The starting design is a 65-residue minibinder that lays its second and third helices across a β-sheet of an archaeal adenosylmethionine decarboxylase. All structures and outcomes here are computed, and none has been checked by experiment.

Target sequence: MKSMRPMSSASDGKGLIPRGFHVHLDCVGYMPPATDDHSWILELMREAVRNSHAREVHAHVVPFDGSVSPPGFAAVVLIDESHVTAHCYSDRGLLAIDAFTCGMTEPEAIIDHLLQSITKEIPTLQVVNRNRTARFLHDNGIESP

Starting binder: GYFERLYAAAEEFKNPLLREYFQNAIDAAEERYRRGRFRSEEIVEIMLLSLRESTIRFEDFFANQ

Here is the predicted structure of the unmutated complex.
Amino acid sequence: MKSMRPMSSASDGKGLIPRGFHVHLDCVGYMPPATDDHSWILELMREAVRNSHAREVHAHVVPFDGSVSPPGFAAVVLIDESHVTAHCYSDRGLLAIDAFTCGMTEPEAIIDHLLQSITKEIPTLQVVNRNRTARFLHDNGIESP
Amino acid sequence: GYFERLYAAAEEFKNPLLREYFQNAIDAAEERYRRGRFRSEEIVEIMLLSLRESTIRFEDFFANQ
């Protein structure tokens, strides 16, 4: 199949279903609590996943020392058909937290736990933007077994 | 296939740290897919394209500061 065009007989609701939901937070006021904050953040991300219904598949962080990027890090935890990320420019106080899920895990459960854990140690952190987006819509004819 | 396109997309990052970051995720996802951890290659691609978008969005946020 299948048709590149909309089904002309699909008058009974569009059958457009999101493949997942993406929640993202933009935060300011990040202050590294230690020089190895990238490892600490990754561990908090892993803890947030352990405290959810999700199962960790992979975890990785790349620290930025300031030579080719502003100081900071990029961190990811892959979970079953989903991920959690944290991206940071620490000298600029910028932290972006994202969760995308295709499965049964609500991305907010992970994000809210993680945010609570971070703000316990970094009380200056402020969320300045929070959005939830339905992603990668498809018609109901594309089925994943 | 899907993984070939993802690796090609990784090469578009000019920042070598973000390239490594994304390549690491592709490597891990491909390995788990081969072991039957993920249901389909399409779902893995969707997951990794979402990760790429988050990474690019972070870079764009920086460019506007």
């Amino acid at each position: 199949m299948k048709s590149m065009r909309p089904m002309s007989s699909a008058s009974d609701g569009k059958g457009l279903i999101p493949r997942g939901f993406h929640v993202h937070l933009d935060c300011v006021g990040y202050m590294p609590p230690a020089t190895d904050d990238h490892s600490w953040i990754l561990e908090l991300m892993r803890e947030a996943v352990r405290n959810s219904h999700a199962r960790e598949v992979h975890a990785h962080v790349v620290p930025f020392d300031g030579s080719v990027s502003p100081p900071g890090f990029a961190a990811v935890v892959l979970i079953d058909e989903s991920h959690v990320t944290a991206h940071c420019y620490s000298d600029r106080g910028l932290l972006a937290i994202d969760a995308f899920t295709c499965g049964m895990t609500e991305p907010e459960a992970i994000i809210d736990h993680l945010l609570q854990s971070i703000t316990k140690e970094i009380p200056t952190l402020q969320v300045v933007n929070r959005n939830r987006t339905a992603r990668f819509l498809h018609d109901n004819g594309i089925e994943s077994p | 296939g899907y993984f070939e396109r993802l690796y090609a997309a990784a090469e578009e990052f000019k920042n070598p740290l973000l390239r490594e970051y994304f390549q690491n995720a592709i490597d891990a996802a491909e390995e788990r897919y081969r072991r039957g951890r993920f249901r389909s290659e399409e779902i893995v691609e969707i997951m990794l394209l979402s990760l790429r978008e988050s990474t690019i969005r972070f870079e764009d946020f920086f460019a506007n500061q």

On helix 2, binder Leu17, Leu18 and Tyr21 cover a hydrophobic patch around target Val62, Phe64 and Val76. The connecting loop passes target Glu81. Helix 3 runs from target Arg19 over a histidine-rich surface to target Tyr89 and Leu94. Each trial mutates the parent sequence, meaning the best binder so far.

Trial 1 makes p.Tyr21Leu. The tyrosine lies against target Val62, Ala74, Ala75, Val76 and His87, hydrogen bonding to His87 and the Ala75 backbone. The predicted effect is negative. Leucine touches target His60, Val62, Ala74 and Val76 but loses Ala75 and His87, probably because it is too short to span the site.

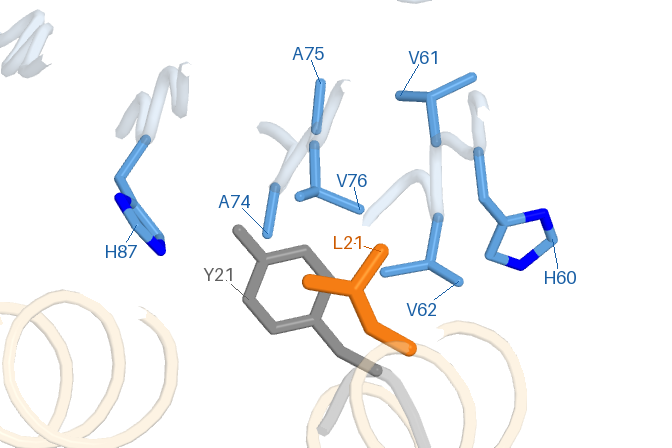
The p.Tyr21Leu site, with the old side chain gray, the new one orange, and target residues including Val62, Ala75 and His87 blue. Here and below, any dashes link polar atoms that lie close in one sampled model; the text goes by what most predictions agree on, which may be fewer bonds.

Trial 2 combines p.Arg39Tyr, p.Glu42Val and p.Leu51Arg. Loop residue Arg39 pairs with target Glu81; on helix 3, Glu42 pairs with target Arg19 and Leu51 rests on target Val76 and His83. The result is a large predicted loss, and the variant cannot be placed reliably. Removing salt bridges while burying a charge is a plausible cause, but the effects cannot be separated.

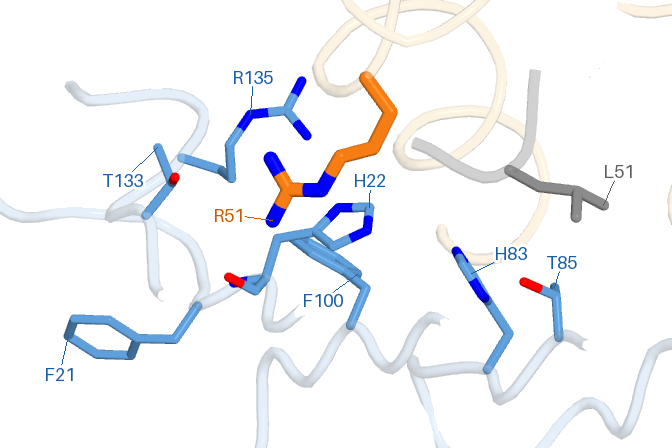
The p.Leu51Arg site near target His22, His83 and Thr85, with the variant overlaid on the parent's pose.

Trial 3, p.Leu18Val, shortens a helix 2 side chain that leans on target Phe64. The variant ranks lower. Valine only grazes that ring, and the hydrogen bonds from binder Tyr21 to target His87 and binder Ser50 to target His22 disappear. Leucine's reach may help seat the helix.

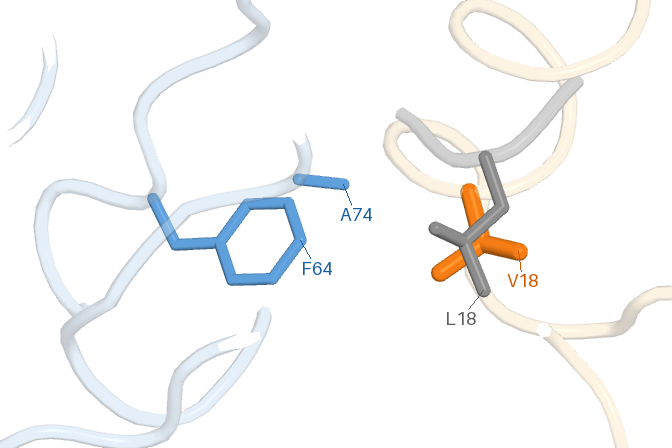
The p.Leu18Val site beside target Phe64 and Ala74.

Trial 4 takes p.Glu42Val alone, replacing the partner of target Arg19. It is predicted to be damaging. Valine finds no lasting contact, and binder Leu18 slips off target Phe64. The charge pair seems useful in this parent, though valine's poor helix propensity could also contribute.

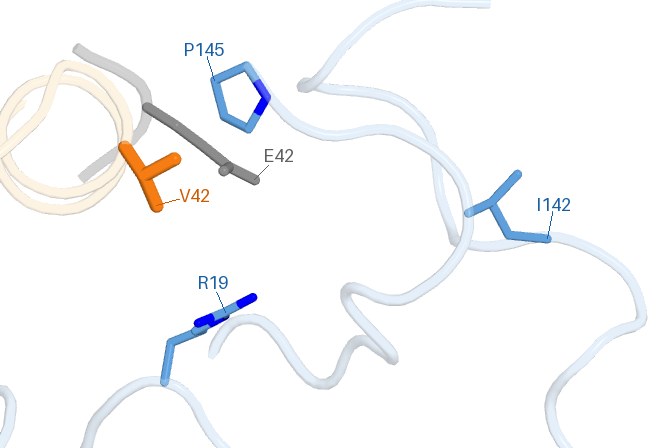
The p.Glu42Val site with target Arg19, Ile142 and Pro145.

Trial 5 joins p.Tyr21Asn and p.Leu51Asp, both at residues touching target Val76, with p.Phe62Ile, where the ring meets target Pro70, Tyr89 and Arg92. The variant underperforms badly in silico. Binder Asn21 retains only target Val62, and Asp51 only target His83, while Ile62 contacts target Tyr89, Arg92 and Leu94. Short polar groups probably suit the hydrophobic patch poorly, although no single mutation can be blamed.

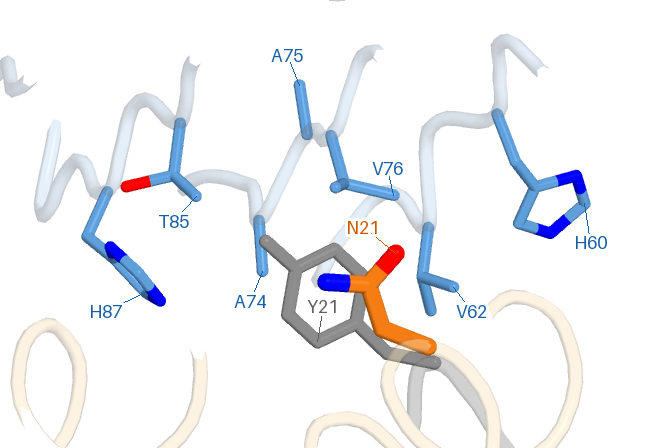
The p.Tyr21Asn site among target Val62, Val76 and His87.

Trial 6 brings p.Leu18Phe, p.Phe38Met and p.Glu53Pro, whose original residues contact target Phe64, Glu81 and Arg135, respectively. The predicted effect is strongly negative, and no dependable binding mode emerges. Proline inside helix 3 is a natural suspect, since it breaks backbone hydrogen bonding as well as removing a salt bridge, but it is not tested alone.

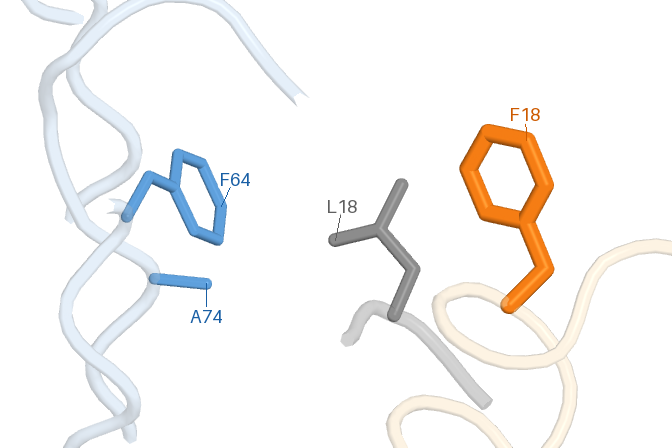
The p.Leu18Phe site near target Phe64 and Ala74, with the variant overlaid on the parent's pose.

Trial 7 makes p.Asn24Met on helix 2, where asparagine hydrogen bonds to target His58 and lies against His60. This is a predicted gain, and Met24 enters the parent sequence. Methionine stays on target His60, which gains a backbone-mediated hydrogen bond with binder Tyr21. A flexible nonpolar chain may cover the imidazole well enough to outweigh the lost polar contact.

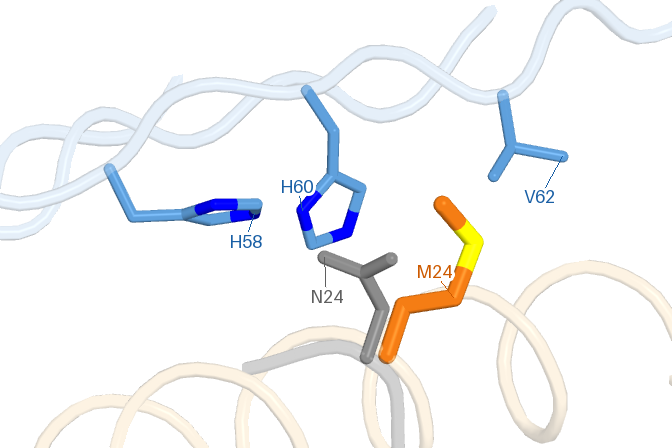
The p.Asn24Met site with target His58, His60 and Val62.

Trial 8 introduces p.Phe38Lys in the loop, where the phenylalanine now sits on target Val57 and Asp80. The variant underperforms in silico. Lysine settles on nothing despite the nearby acids, and binder Arg32 loses its hydrogen bond to the target Val57 backbone. The ring probably steadies this corner through packing.

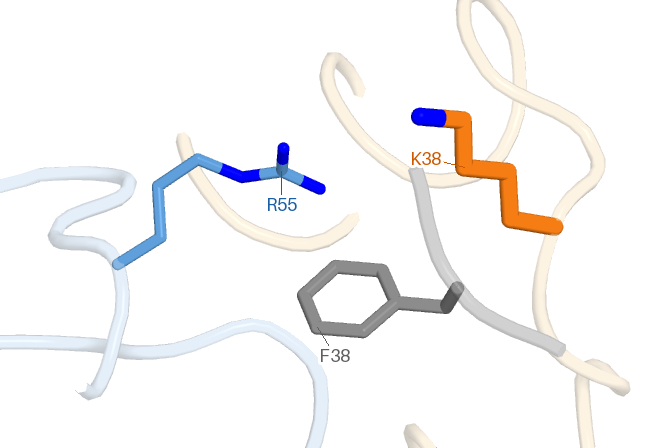
The p.Phe38Lys site near target Arg55, with the old binder overlaid on the new pose.

Trial 9 combines p.Phe38Met at that loop position with p.Glu42Asp and p.Phe61Gln. In the parent, Glu42 only brushes target Arg19, and Phe61 covers target Leu94. The variant ranks far lower. Binder Met38 shifts to target Glu81, Asp42 touches target Leu137 but approaches Asp139, and binder Gln61 has no stable partner. Lost aromatic packing and repulsion between acids could both contribute.

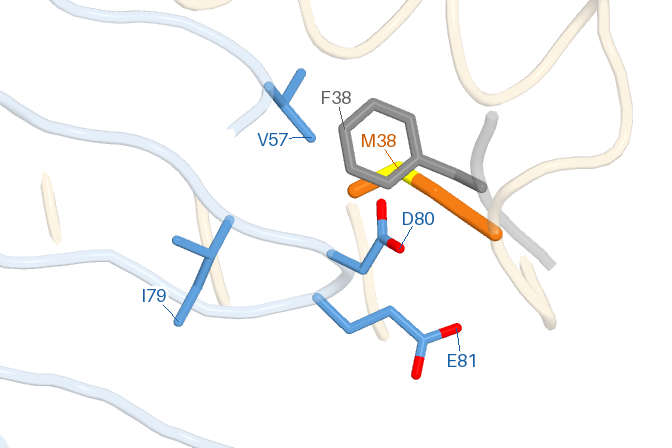
The p.Phe38Met site with target Val57, Asp80 and Glu81.

Trial 10, p.Glu53Arg, reverses a helix 3 charge that pairs with target Arg135. The outcome is a predicted loss. The new arginine still lies against Arg135, so attraction presumably turns into repulsion, which a new salt bridge from binder Arg37 to target Asp80 does not offset.

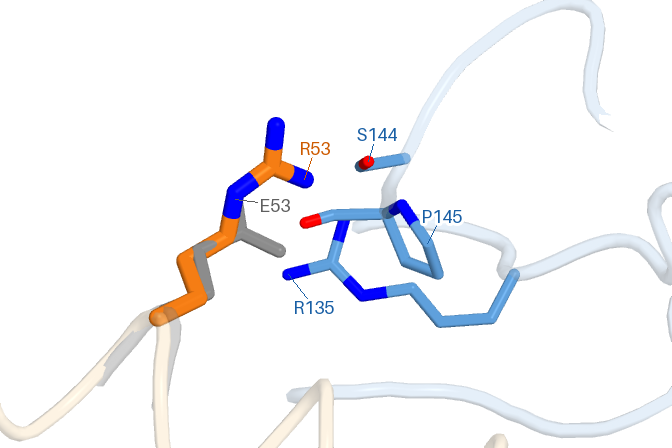
The p.Glu53Arg site beside target Arg135, Ser144 and Pro145.

Trial 11 makes p.Leu51Ile, reshaping the side chain over target Val76 and His83. It is predicted to be advantageous and is carried forward. Isoleucine contacts target His83 and Thr85; farther along, binder Glu59 reaches target Tyr89 and Phe61 reaches target Val128, although binder Ser50 loses hydrogen bonds. The β-branched shape may seat helix 3 better on the sheet.

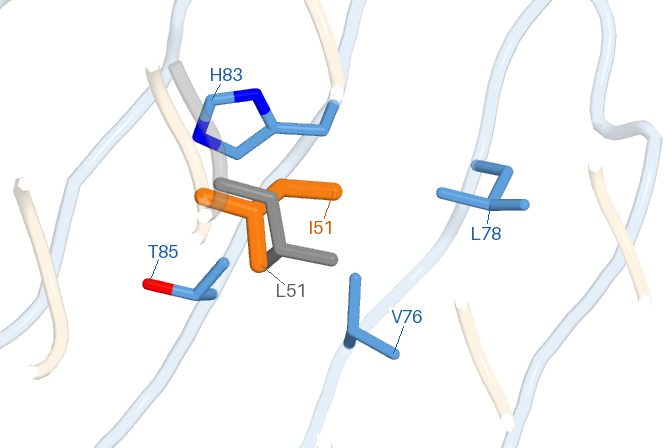
The p.Leu51Ile site over target Val76, His83 and Thr85.

Trial 12 alters helix 3 with p.Ile43Arg, p.Ile46Asp and p.Arg57Ser. Both isoleucines touch target Arg19, with Ile43 also on target Glu81 and Ile46 on target Phe100; Arg57 meets target His24 and Asp26. The variant outperforms in silico and becomes the parent sequence. Binder Asp46 forms salt bridges with target Arg19 and Arg135, the latter no longer paired with binder Glu53. Binder Arg43 makes a backbone-mediated hydrogen bond with target Arg19 despite their like charges, and Ser57 skims target His24. The loop also gains backbone-mediated hydrogen bonds with target Glu81. Better polar complementarity is plausible, but the credit belongs to the set.

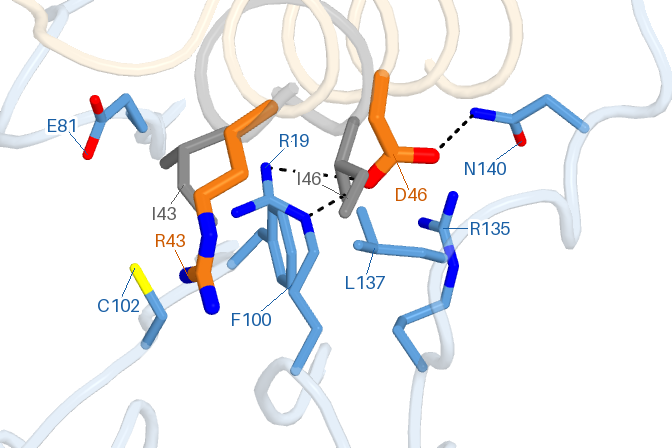
The p.Ile46Asp and p.Ile43Arg sites with target Arg19, Glu81 and Arg135.

Trial 13 tries p.Leu49Ile at a helix 3 position with no persistent target contact. The ranking is essentially unchanged, so the parent stays. Isoleucine picks up target Phe136 while contacts around target Arg19 reshuffle, suggesting a permissive edge of the interface.

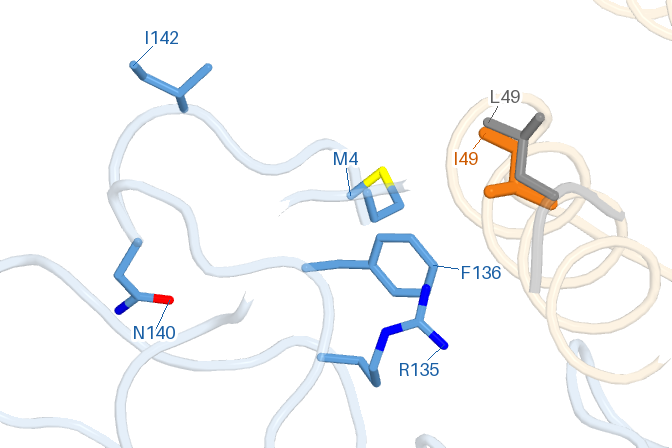
The p.Leu49Ile site near target Arg135 and Phe136.

Trial 14, p.Asp46Glu, lengthens the acid bridging target Arg19 and Arg135. It is predicted to be tolerated, with no gain, and is not kept. Glutamate loses the salt bridges and only brushes target Leu137. The contacts do not explain this tolerance, which cautions against crediting those bridges for the gain in trial 12.

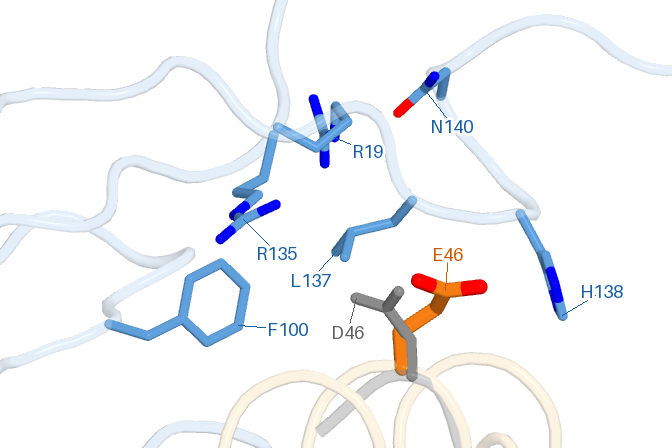
The p.Asp46Glu site with target Arg19, Arg135 and Leu137.

Trial 15 makes p.Phe58Leu, where the helix 3 ring nestles among target His87, Cys88, Tyr89, Leu94 and Ala96. The predicted effect is negative. Of these, leucine holds only His87 and Tyr89, probably leaving a broad site underfilled.

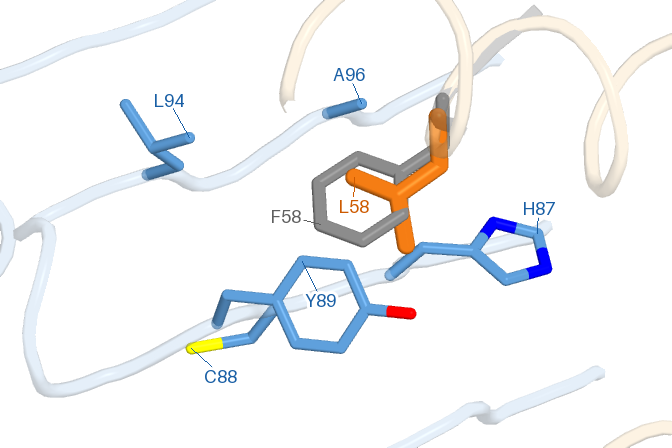
The p.Phe58Leu site among target His87, Tyr89, Leu94 and Ala96.

Trial 16 combines p.Tyr21Met, p.Arg32Ala and p.Leu49Glu. Binder Tyr21 spans target Val62 to His87, Arg32 hydrogen bonds to the target Val57 backbone, and Leu49 has no regular partner. The variant ranks level with the parent, which is retained. Binder Ala32 scarcely reaches target Val57, and Glu49 meets target Phe136. Binder Met21 keeps most of the tyrosine's packing, including target His87, which leucine missed. Reach may therefore matter more than the hydroxyl, though the accompanying mutations could be compensating.

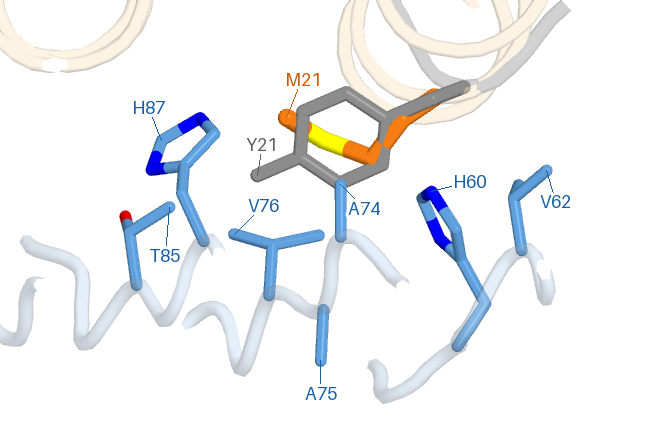
The p.Tyr21Met site with target Val62, Val76 and His87.

Trial 17, p.Phe61Tyr, adds a hydroxyl to a ring now lying against target Asp26, Cys27, Leu94 and Val128. It is predicted to be damaging. Tyrosine keeps only Leu94 from that group, perhaps because the hydroxyl cannot be accommodated without displacing the ring.

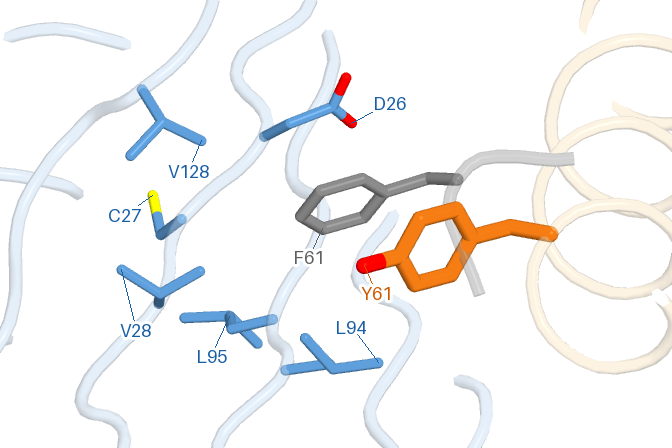
The p.Phe61Tyr site with target Asp26, Cys27, Leu94 and Val128.

Trial 18 brings p.Ala28Arg, p.Arg43Met and p.Glu53His. Binder Ala28 touches target His58, Arg43 contacts target Arg19 and Glu81, and binder Glu53 now lacks a stable partner. The predicted effect is neutral, and the mutations are not kept. Binder Arg28 stays on target His58, Met43 retains only target Glu81, and His53 grazes target His24. The contact between binder Arg43 and target Arg19 thus looks dispensable in this combination.

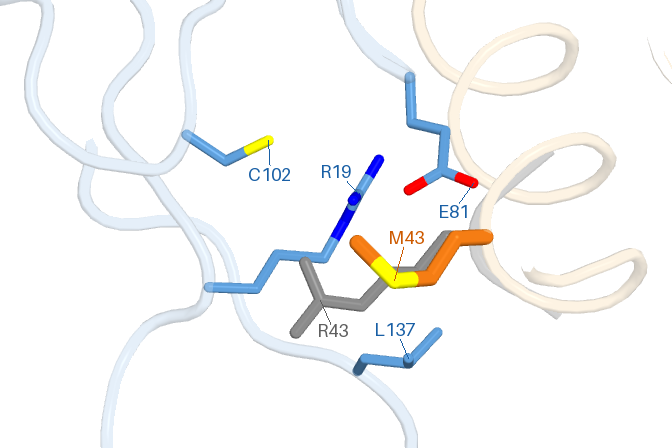
The p.Arg43Met site near target Arg19 and Glu81.

The best design is the product of trial 12, carrying p.Asn24Met, p.Ile43Arg, p.Ile46Asp, p.Leu51Ile and p.Arg57Ser. It ranks far higher than the start, and its interface is predicted with confidence.

Final binder: GYFERLYAAAEEFKNPLLREYFQMAIDAAEERYRRGRFRSEERVEDMLLSIRESTISFEDFFANQ

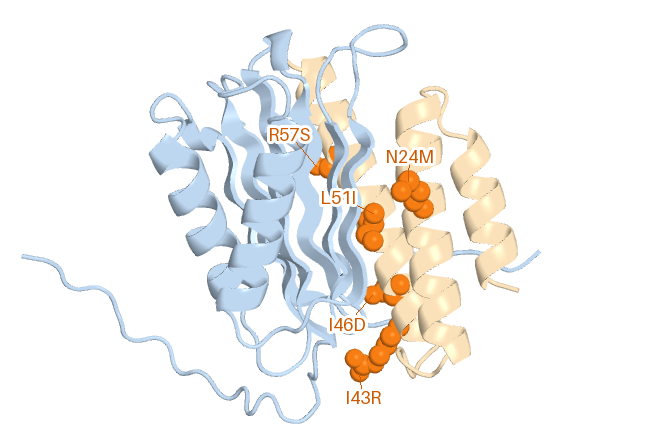
The final complex, with the target pale blue, the binder pale orange, and side chains that differ from the start as orange spheres.

Against this target, the predictions favor well-fitted hydrophobic side chains along both helices. On binder helix 2, that means leucine at 18 against target Phe64, methionine at 24 over target His60, and a residue at 21 long enough to reach target His87, either tyrosine or possibly methionine. In the binder loop, they favor keeping Phe38. On helix 3, they favor isoleucine at 51 over target His83 and Thr85, and phenylalanines at 58 and 61 around target Leu94. Binder Phe62 packs alongside, though its contribution is never isolated.

Near target Arg19 and Arg135, the predictions generally favor keeping acidic binder residues, as at 42, 46 and 53, but the pairings shift between parents and no particular salt bridge appears essential throughout. Binder positions 28, 32, 43 and 49 look more permissive. The predictions argue against shrinking the hydrophobic anchors, adding a hydroxyl at 61, or placing lysine at 38 or arginine at 53. With less certainty, since these come only in combinations, they also argue against a charge at 51 or a proline within helix 3.